Interviewer: A phenylalanine on one strand of our target, a bacterial nuclear transport factor 2 family protein, lies against the CDR3 loop of our starting nanobody.

The target is: MPTVDNLIEKQLMAIERKLWTNDPVLYKNNLLKGALLVFGETGVITRDFAVDAIKTENAENRKWAEVEFGAIHCVKLTEDVALLTYTVSSRWNYESTAVTALASSAYVKHGPDWKLAFHQQTPIPVHQKNNS

The starting binder, numbered sequentially along its chain, is: QVQLVESGGGLVQAGGSLRLSCAASGSISSFYIMGWYRQAPGKQRELVAAISNDGSTNYADSVKGRFTISRDNAKNTVYLQMNSLKPGDTAVYYCNLTKFLGGRVESYWGQGTQVTVSS

This is the structural model for those sequences.
Amino acid sequence: MPTVDNLIEKQLMAIERKLWTNDPVLYKNNLLKGALLVFGETGVITRDFAVDAIKTENAENRKWAEVEFGAIHCVKLTEDVALLTYTVSSRWNYESTAVTALASSAYVKHGPDWKLAFHQQTPIPVHQKNNS
Amino acid sequence: QVQLVESGGGLVQAGGSLRLSCAASGSISSFYIMGWYRQAPGKQRELVAAISNDGSTNYADSVKGRFTISRDNAKNTVYLQMNSLKPGDTAVYYCNLTKFLGGRVESYWGQGTQVTVSS
């Protein structure tokens, strides 16, 4: 394994946890202006689009019932660039079953702060066909 | 509560053109992305093209230069102009509307329209 900086991993995961609260202020403050979010359904979403979408959608009575993180890996590529990967299981208050995804994030140091530059999710299917 | 209705599919010879339409109705928020997906029998559904509220577009490599996505905000309608059609474009085409909810996306799907490209 490459050297894992436990301090950096904790710092970046703390930022991911803030982003997963769906607070538009935390989103705007922790993403680079040019940050890109990637989903298979939409392609590339910009930071400003995501912030405005969150503001609009927070007007719904929707809350997380569950957000669980696992399989956290962090690699520091340079003094100012790091990659973070994790699994996330999330469930809205109106859902009976959680949804799981692999997440990949790239962070860059902007002054004293780490900011998200790139985020992509790969869904993990909840239902697998049985082999007979 | 979003309802999506596709139209414009059909049978066409290779090299021909079709224009798909998808009309969205119901409760539509301000920030969403509409797109087209396709699924051939026995294959997984794949992205063809997507267009955001601000007109930004994304295309699958297999259709770049041949397909053009556009939207008419006054009609809540998205279009897919398909030119230079190939037999490999044969599939059921689905309209999709996707909202970003922070951490997750939420998708709404149309019933699909068949496109068949003959040799």
């Amino acid at each position: 394994m490459p050297t894992v900086d436990n301090l950096i991993e904790k710092q970046l995961m703390a930022i991911e946890r803030k982003l997963w609260t769906n607070d538009p202020v935390l989103y705007k403050n922790n993403l680079l202006k040019g940050a890109l979010l990637v989903f298979g359904e939409t392609g590339v979403i910009t930071r400003d689009f995501a912030v405005d979408a969150i503001k609009t959608e927070n007007a719904e009575n929707r809350k997380w019932a569950e957000v669980e993180f696992g399989a956290i890996h962090c690699v520091k590529l340079t003094e100012d660039v790091a990659l973070l990967t994790y699994t996330v299981s999330s469930r809205w208050n109106y859902e009976s079953t959680a949804v799981t995804a692999l997440a990949s994030s790239a962070y860059v140091k902007h002054g004293p702060d780490w900011k998200l530059a790139f985020h992509q999710q790969t869904p993990i299917p909840v239902h697998q066909k049985n082999n007979s | 509560q979003v309802q999506l209705v596709e139209s414009g599919g059909g049978l066409v010879q290779a090299g021909g053109s079709l224009r798909l339409s998808c009309a969205a109705s119901g409760s539509i928020s301000s920030f969403y992305i509409m797109g087209w997906y396709r699924q051939a029998p026995g294959k997984q559904r794949e992205l063809v093209a997507a267009i955001s509220n601000d007109g930004s577009t994304n295309y699958a490599d297999s259709v770049k230069g041949r397909f053009t996505i556009s939207r008419d905000n006054a009609k809540n309608t998205v279009y897919l102009q398909m030119n230079s059609l190939k037999p490999g474009d044969t599939a059921v085409y689905y309209c999709n509307l996707t909202k970003f909810l922070g951490g997750r996306v939420e998708s709404y799907w149309g019933q699909g329209t068949q496109v068949t490209v003959s040799s």

How do they meet?

Designer: That target residue, Phe39, belongs to a hydrophobic patch holding binder Phe100. Binder Phe31, in CDR1, rests on a neighbouring helix. All structures here are modelled, so every binding effect is a prediction rather than a measurement.

Interviewer: Each step mutates the best binder so far, the template. Give me a call on p.Ser52Arg/p.Asn53Tyr: keep, cut, or indifferent?

Designer: Keep; predicted binding improves, and both mutations enter the template. In CDR2, Ser52 only grazes target Phe49, and neither new side chain makes a steady contact in this model, leaving the gain unexplained.

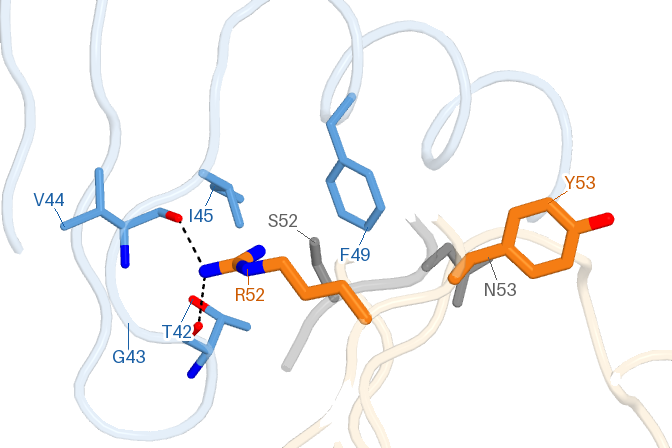
The mutations p.Ser52Arg/p.Asn53Tyr near target Val44 and Phe49, with old side chains gray, new ones orange and target residues blue. Here and below, any dashes link polar atoms that lie close in one sampled model; the text goes by what most predictions agree on, which may be fewer bonds.

Interviewer: Is p.Lys99Leu/p.Leu101Ala harmful or helpful to the complex?

Designer: Neither; it is computed as roughly neutral, so the template stays. These CDR3 mutations remove a salt bridge to target Glu57 and a backbone hydrogen bond to target Asn22. Taking a positive charge away from target Arg62 may compensate.

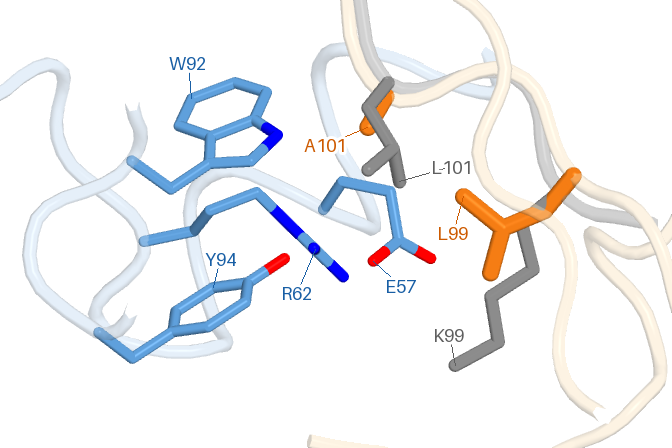
The mutations p.Lys99Leu/p.Leu101Ala with target Glu57, Arg62 and Trp92.

Interviewer: Does p.Tyr32Ala/p.Gly103Met weaken or strengthen the binder's grip?

Designer: It strengthens the predicted grip, and both mutations join the template. Position 32 in CDR1 hardly meets the target either way. In CDR3, Met103 keeps glycine's backbone hydrogen bond to target Gln121, adds others to target Asn22 and Tyr27, and nestles against target Leu19, Trp20 and His119. Filling that largely hydrophobic site probably helps, though neither mutation is tested alone.

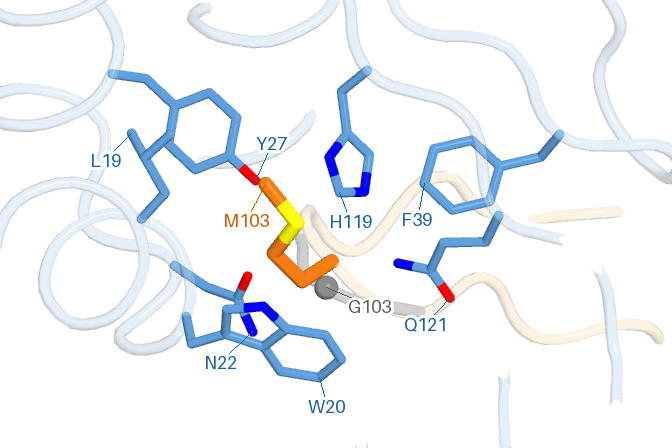
The mutation p.Gly103Met with target Leu19, Trp20 and His119.

Interviewer: Keep or cut p.Arg52Tyr/p.Lys99Leu?

Designer: Cut; modelled binding worsens. In the current template, Arg52 hydrogen-bonds to the backbone of target Val44, whereas tyrosine merely brushes target Thr42. Position 99 still touches target Glu57, so the lost bond is the likelier cause.

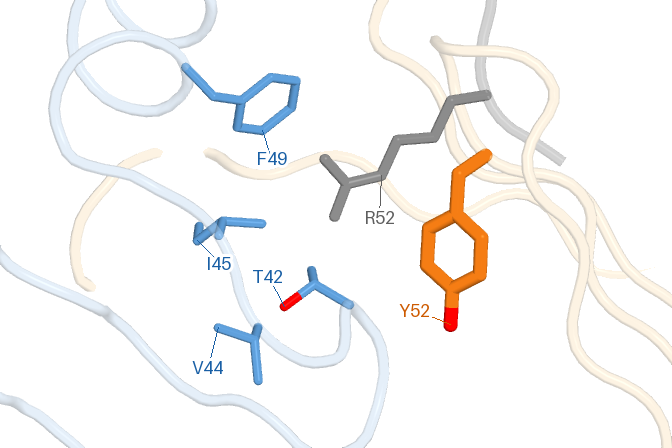
The mutation p.Arg52Tyr with target Thr42 and Val44.

Interviewer: Is p.Arg52Phe/p.Gly102Asp harmful or helpful?

Designer: Very harmful, by prediction. Phe52 trades the bond to target Val44 for contact with target Phe49. Asp102 bonds to target Asn22 and Trp64, but its CDR3 neighbours lose their backbone bonds to Asn22. A charged side chain may fit this stretch poorly.

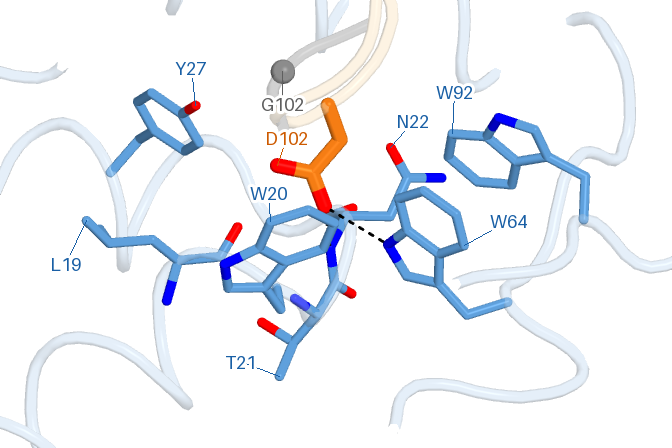
The mutation p.Gly102Asp with target Asn22, Trp64 and Trp92.

Interviewer: Does p.Leu101Ile/p.Gly102Ser weaken or strengthen the grip?

Designer: It weakens it in the model. Ile101 adds contact with target Trp92 and Ser102 presses on target Asn22, but binder Met103 loses its bond to Asn22 and binder Arg104 leaves Trp92. The loop may need glycine's flexibility.

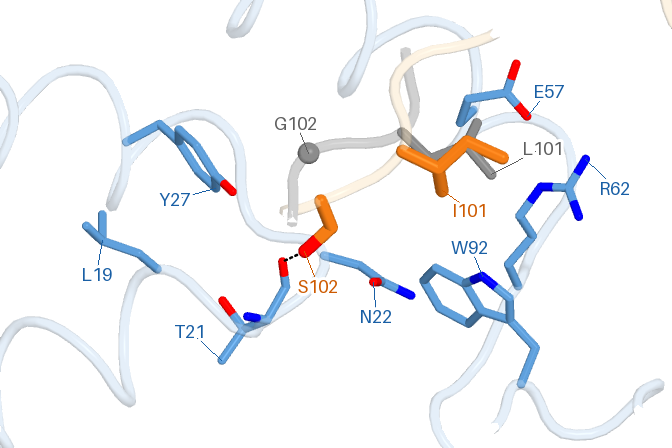
The mutations p.Leu101Ile/p.Gly102Ser with target Asn22 and Trp92.

Interviewer: What is your call on p.Leu101Thr/p.Glu106Tyr?

Designer: Cut; predicted binding worsens greatly. Thr101 loses leucine's contact with target Arg62 and its backbone bond to target Asn22. Further along CDR3, Tyr106 touches target Tyr94 without glutamate's hydrogen bond. These losses may add up.

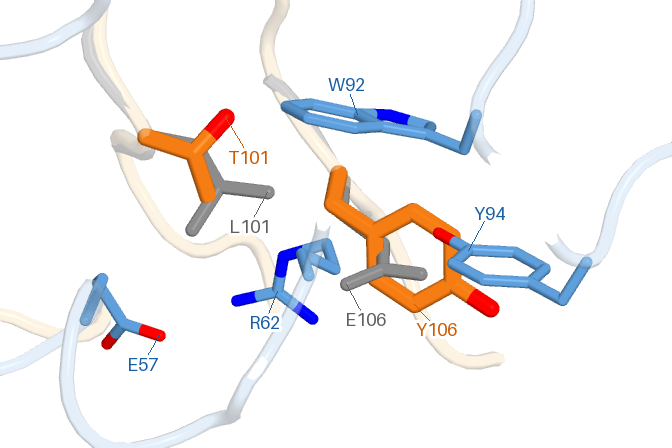
The mutations p.Leu101Thr/p.Glu106Tyr with target Arg62 and Tyr94.

Interviewer: Does p.Phe100Trp/p.Leu101Ile harm or help the complex?

Designer: It is expected to harm it. Trp100 keeps the hydrophobic patch and reaches target Tyr27, while Ile101 adds target Trp92. However, binder Met103 loses its bonds to target Asn22 and Tyr27, and binder Arg52 its bond to target Val44. The larger ring may shift the loop.

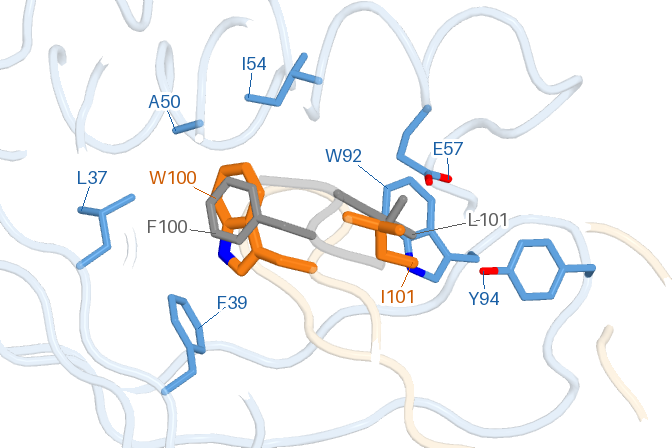
The mutations p.Phe100Trp/p.Leu101Ile with target Phe39, Ile54 and Trp92.

Interviewer: Does p.Ile33Leu/p.Met103Ile loosen or tighten the grip?

Designer: Neither; the computed grip is essentially unchanged, and the template stays. Leu33 in CDR1 still touches target Thr42. Ile103 gives up target Leu19 and Asn22, keeps target Trp20 and His119, and gains target Trp64, suggesting that another hydrophobic side chain can serve here.

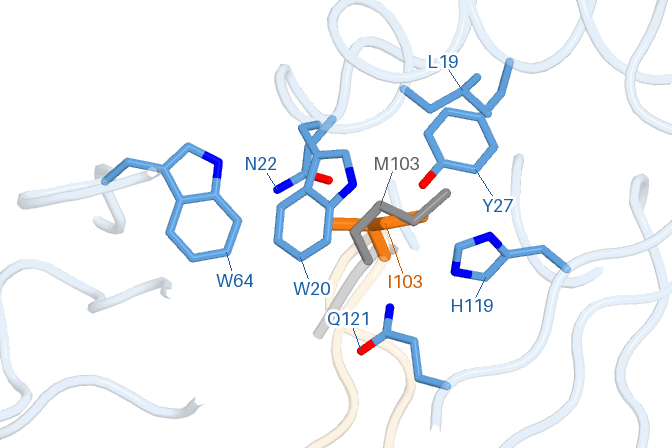
The mutation p.Met103Ile with target Trp20, Trp64 and His119.

Interviewer: Keep, cut, or indifferent on p.Ile33Thr/p.Phe100Leu?

Designer: Cut; modelled binding is far worse. Thr33 loses contact with target Thr42, and Leu100 no longer reaches target Leu37, Ala53 or Ile54. Leucine seems too small to cover the patch.

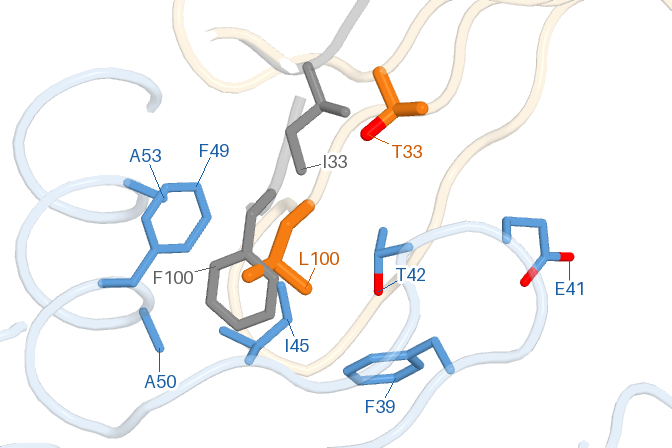
The mutations p.Ile33Thr/p.Phe100Leu with target Phe39, Thr42 and Ala53.

Interviewer: Is p.Leu101Gly/p.Arg104Phe harmful or helpful?

Designer: Harmful, as modelled. Gly101 has no side chain to lay against target Glu57 and Arg62. Phe104 still meets target Trp64 and Trp92, but cannot form arginine's hydrogen bonds to target Ser90 or its salt bridge to target Glu95. Either loss could matter.

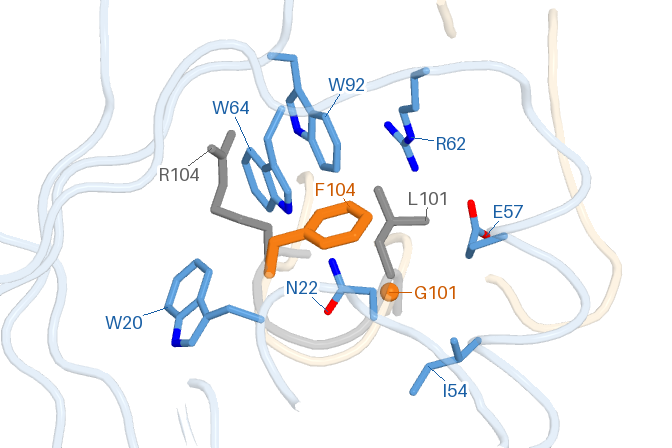
The mutations p.Leu101Gly/p.Arg104Phe with target Arg62, Trp64 and Trp92.

Interviewer: Does p.Ser29Gly/p.Phe31Leu weaken or strengthen the hold?

Designer: It greatly weakens the predicted hold. Gly29 lacks serine's hydrogen bond to target Glu57, and Leu31 keeps target Asp52 and Ala53 but loses target Phe49 and Thr56. A broad ring probably spans that helix better.

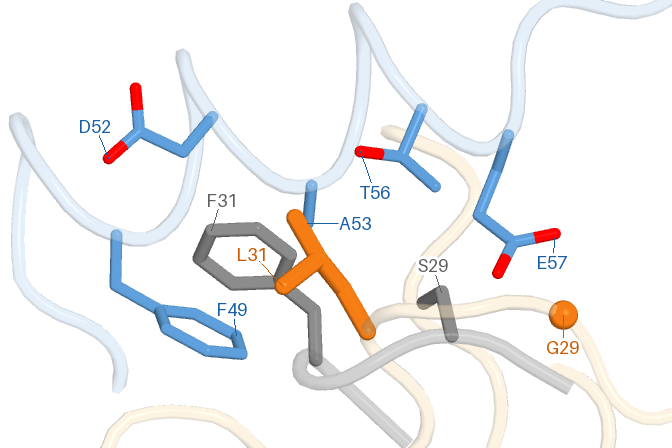
The mutations p.Ser29Gly/p.Phe31Leu with target Phe49, Thr56 and Glu57.

Interviewer: Give me a call on p.Leu101Tyr/p.Gly102Arg.

Designer: Cut; computed binding is much worse. The binder cannot be placed reliably, so there are no new contacts to interpret. Two bulky residues might crowd the loop where it normally bonds to target Asn22.

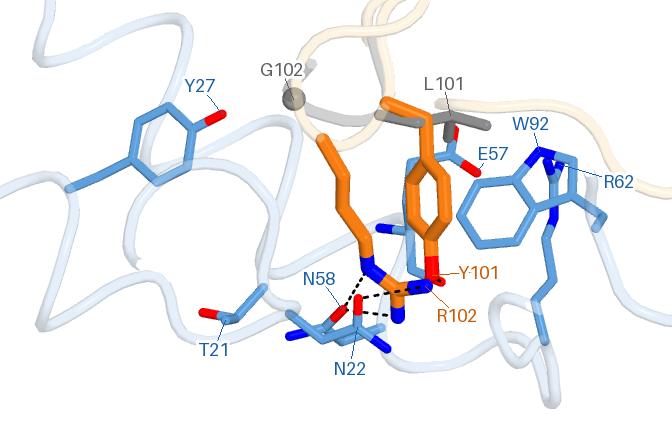
The mutations p.Leu101Tyr/p.Gly102Arg with target Asn22, Glu57 and Arg62.

Interviewer: Does p.Ile33Leu/p.Glu106Gln harm or help?

Designer: Neither; the prediction is roughly neutral, and the template stands. Leu33 keeps target Thr42, while Gln106 loses the bond to target Tyr94, which therefore looks dispensable. In CDR1, Phe31 sheds some contacts and Ser30 takes over Ser29's bond to target Glu57.

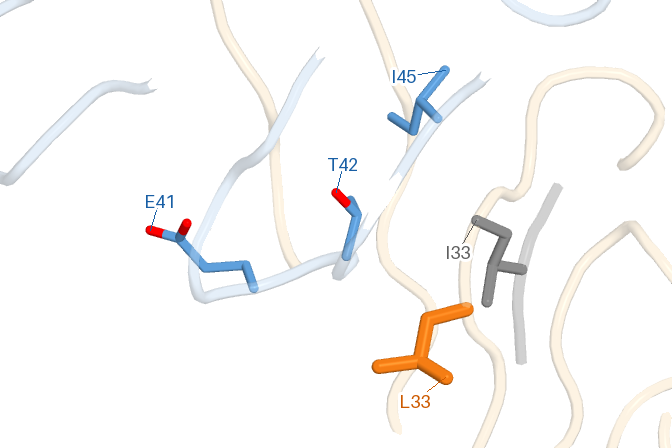
The mutation p.Ile33Leu with target Glu41, Thr42 and Ile45.

Interviewer: Is the grip weaker or stronger with p.Ser29Asp/p.Ser107Leu?

Designer: Weaker, by prediction. Leu107 in CDR3 makes fuller contact with target Glu41 than serine does, but Asp29 replaces a hydrogen bond to target Glu57 with a nearby negative charge. Repulsion is a plausible cause.

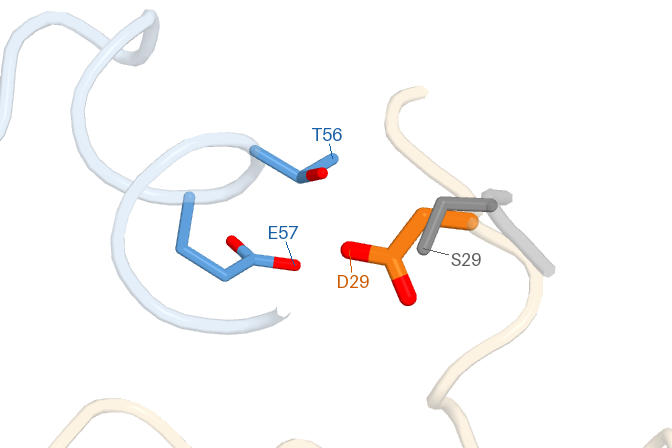
The mutation p.Ser29Asp with target Thr56 and Glu57.

Interviewer: Keep or cut p.Phe100Leu/p.Leu101Phe?

Designer: Cut; expected binding falls sharply. Leu100 gains target Phe49 but again loses target Leu37 and Ile54. Phe101 touches more of the target, yet forfeits its backbone bond to target Asn22. Extra contact apparently cannot replace those interactions.

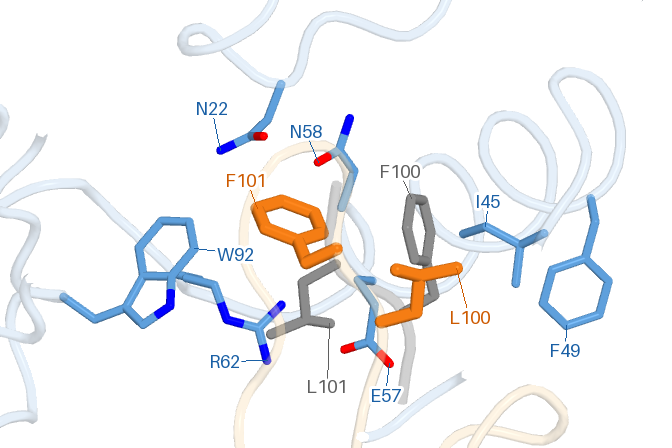
The mutations p.Phe100Leu/p.Leu101Phe with target Asn22, Ile45 and Phe49.

Interviewer: Is p.Arg52Tyr/p.Leu101Val harmful or helpful?

Designer: Harmful in the model. Val101 preserves leucine's contacts, while Tyr52 again lacks the bond to target Val44, which points toward position 52 as the cause.

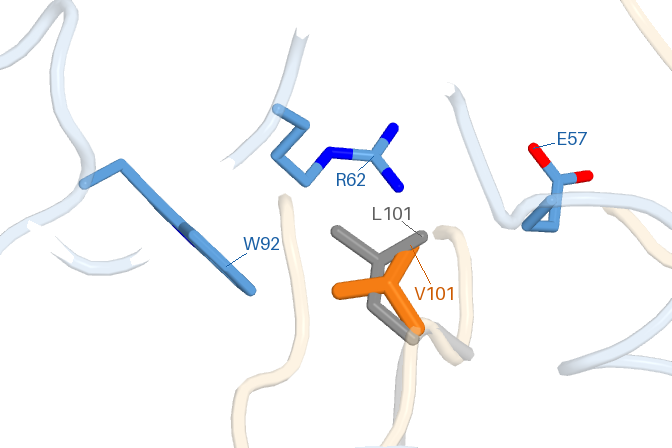
The mutation p.Leu101Val with target Glu57, Arg62 and Trp92.

Interviewer: Which design comes out best overall?

Designer: The one carrying p.Tyr32Ala/p.Ser52Arg/p.Asn53Tyr/p.Gly103Met. It is predicted to bind far better than the start, with moderate confidence in its interface.

Its sequence is: QVQLVESGGGLVQAGGSLRLSCAASGSISSFAIMGWYRQAPGKQRELVAAIRYDGSTNYADSVKGRFTISRDNAKNTVYLQMNSLKPGDTAVYYCNLTKFLGMRVESYWGQGTQVTVSS

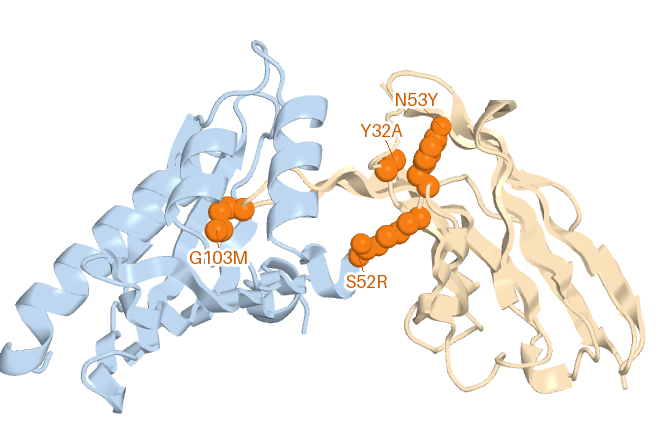
The whole final complex, with the target pale blue, the binder pale orange and side chains that differ from the start as orange spheres.

Interviewer: What does this target want from a binder?

Designer: The predictions favor an interface carried by CDR3: phenylalanine at 100 on the hydrophobic patch, glycine at 102, methionine or isoleucine at 103 against target Trp20, and arginine at 104 reaching target Ser90 and Glu95. Leucine suits binder position 101, although alanine is tolerated in one pairing. Support comes from the binder's aromatic Phe31 and its hydrogen-bond donors Ser29 and Arg52.

They disfavor shrinking the binder's rings at 31 or 100, enlarging 100 or 102, putting aromatics at 52, and placing an acid beside target Glu57. Because every step pairs two mutations, each single-position preference remains an inference.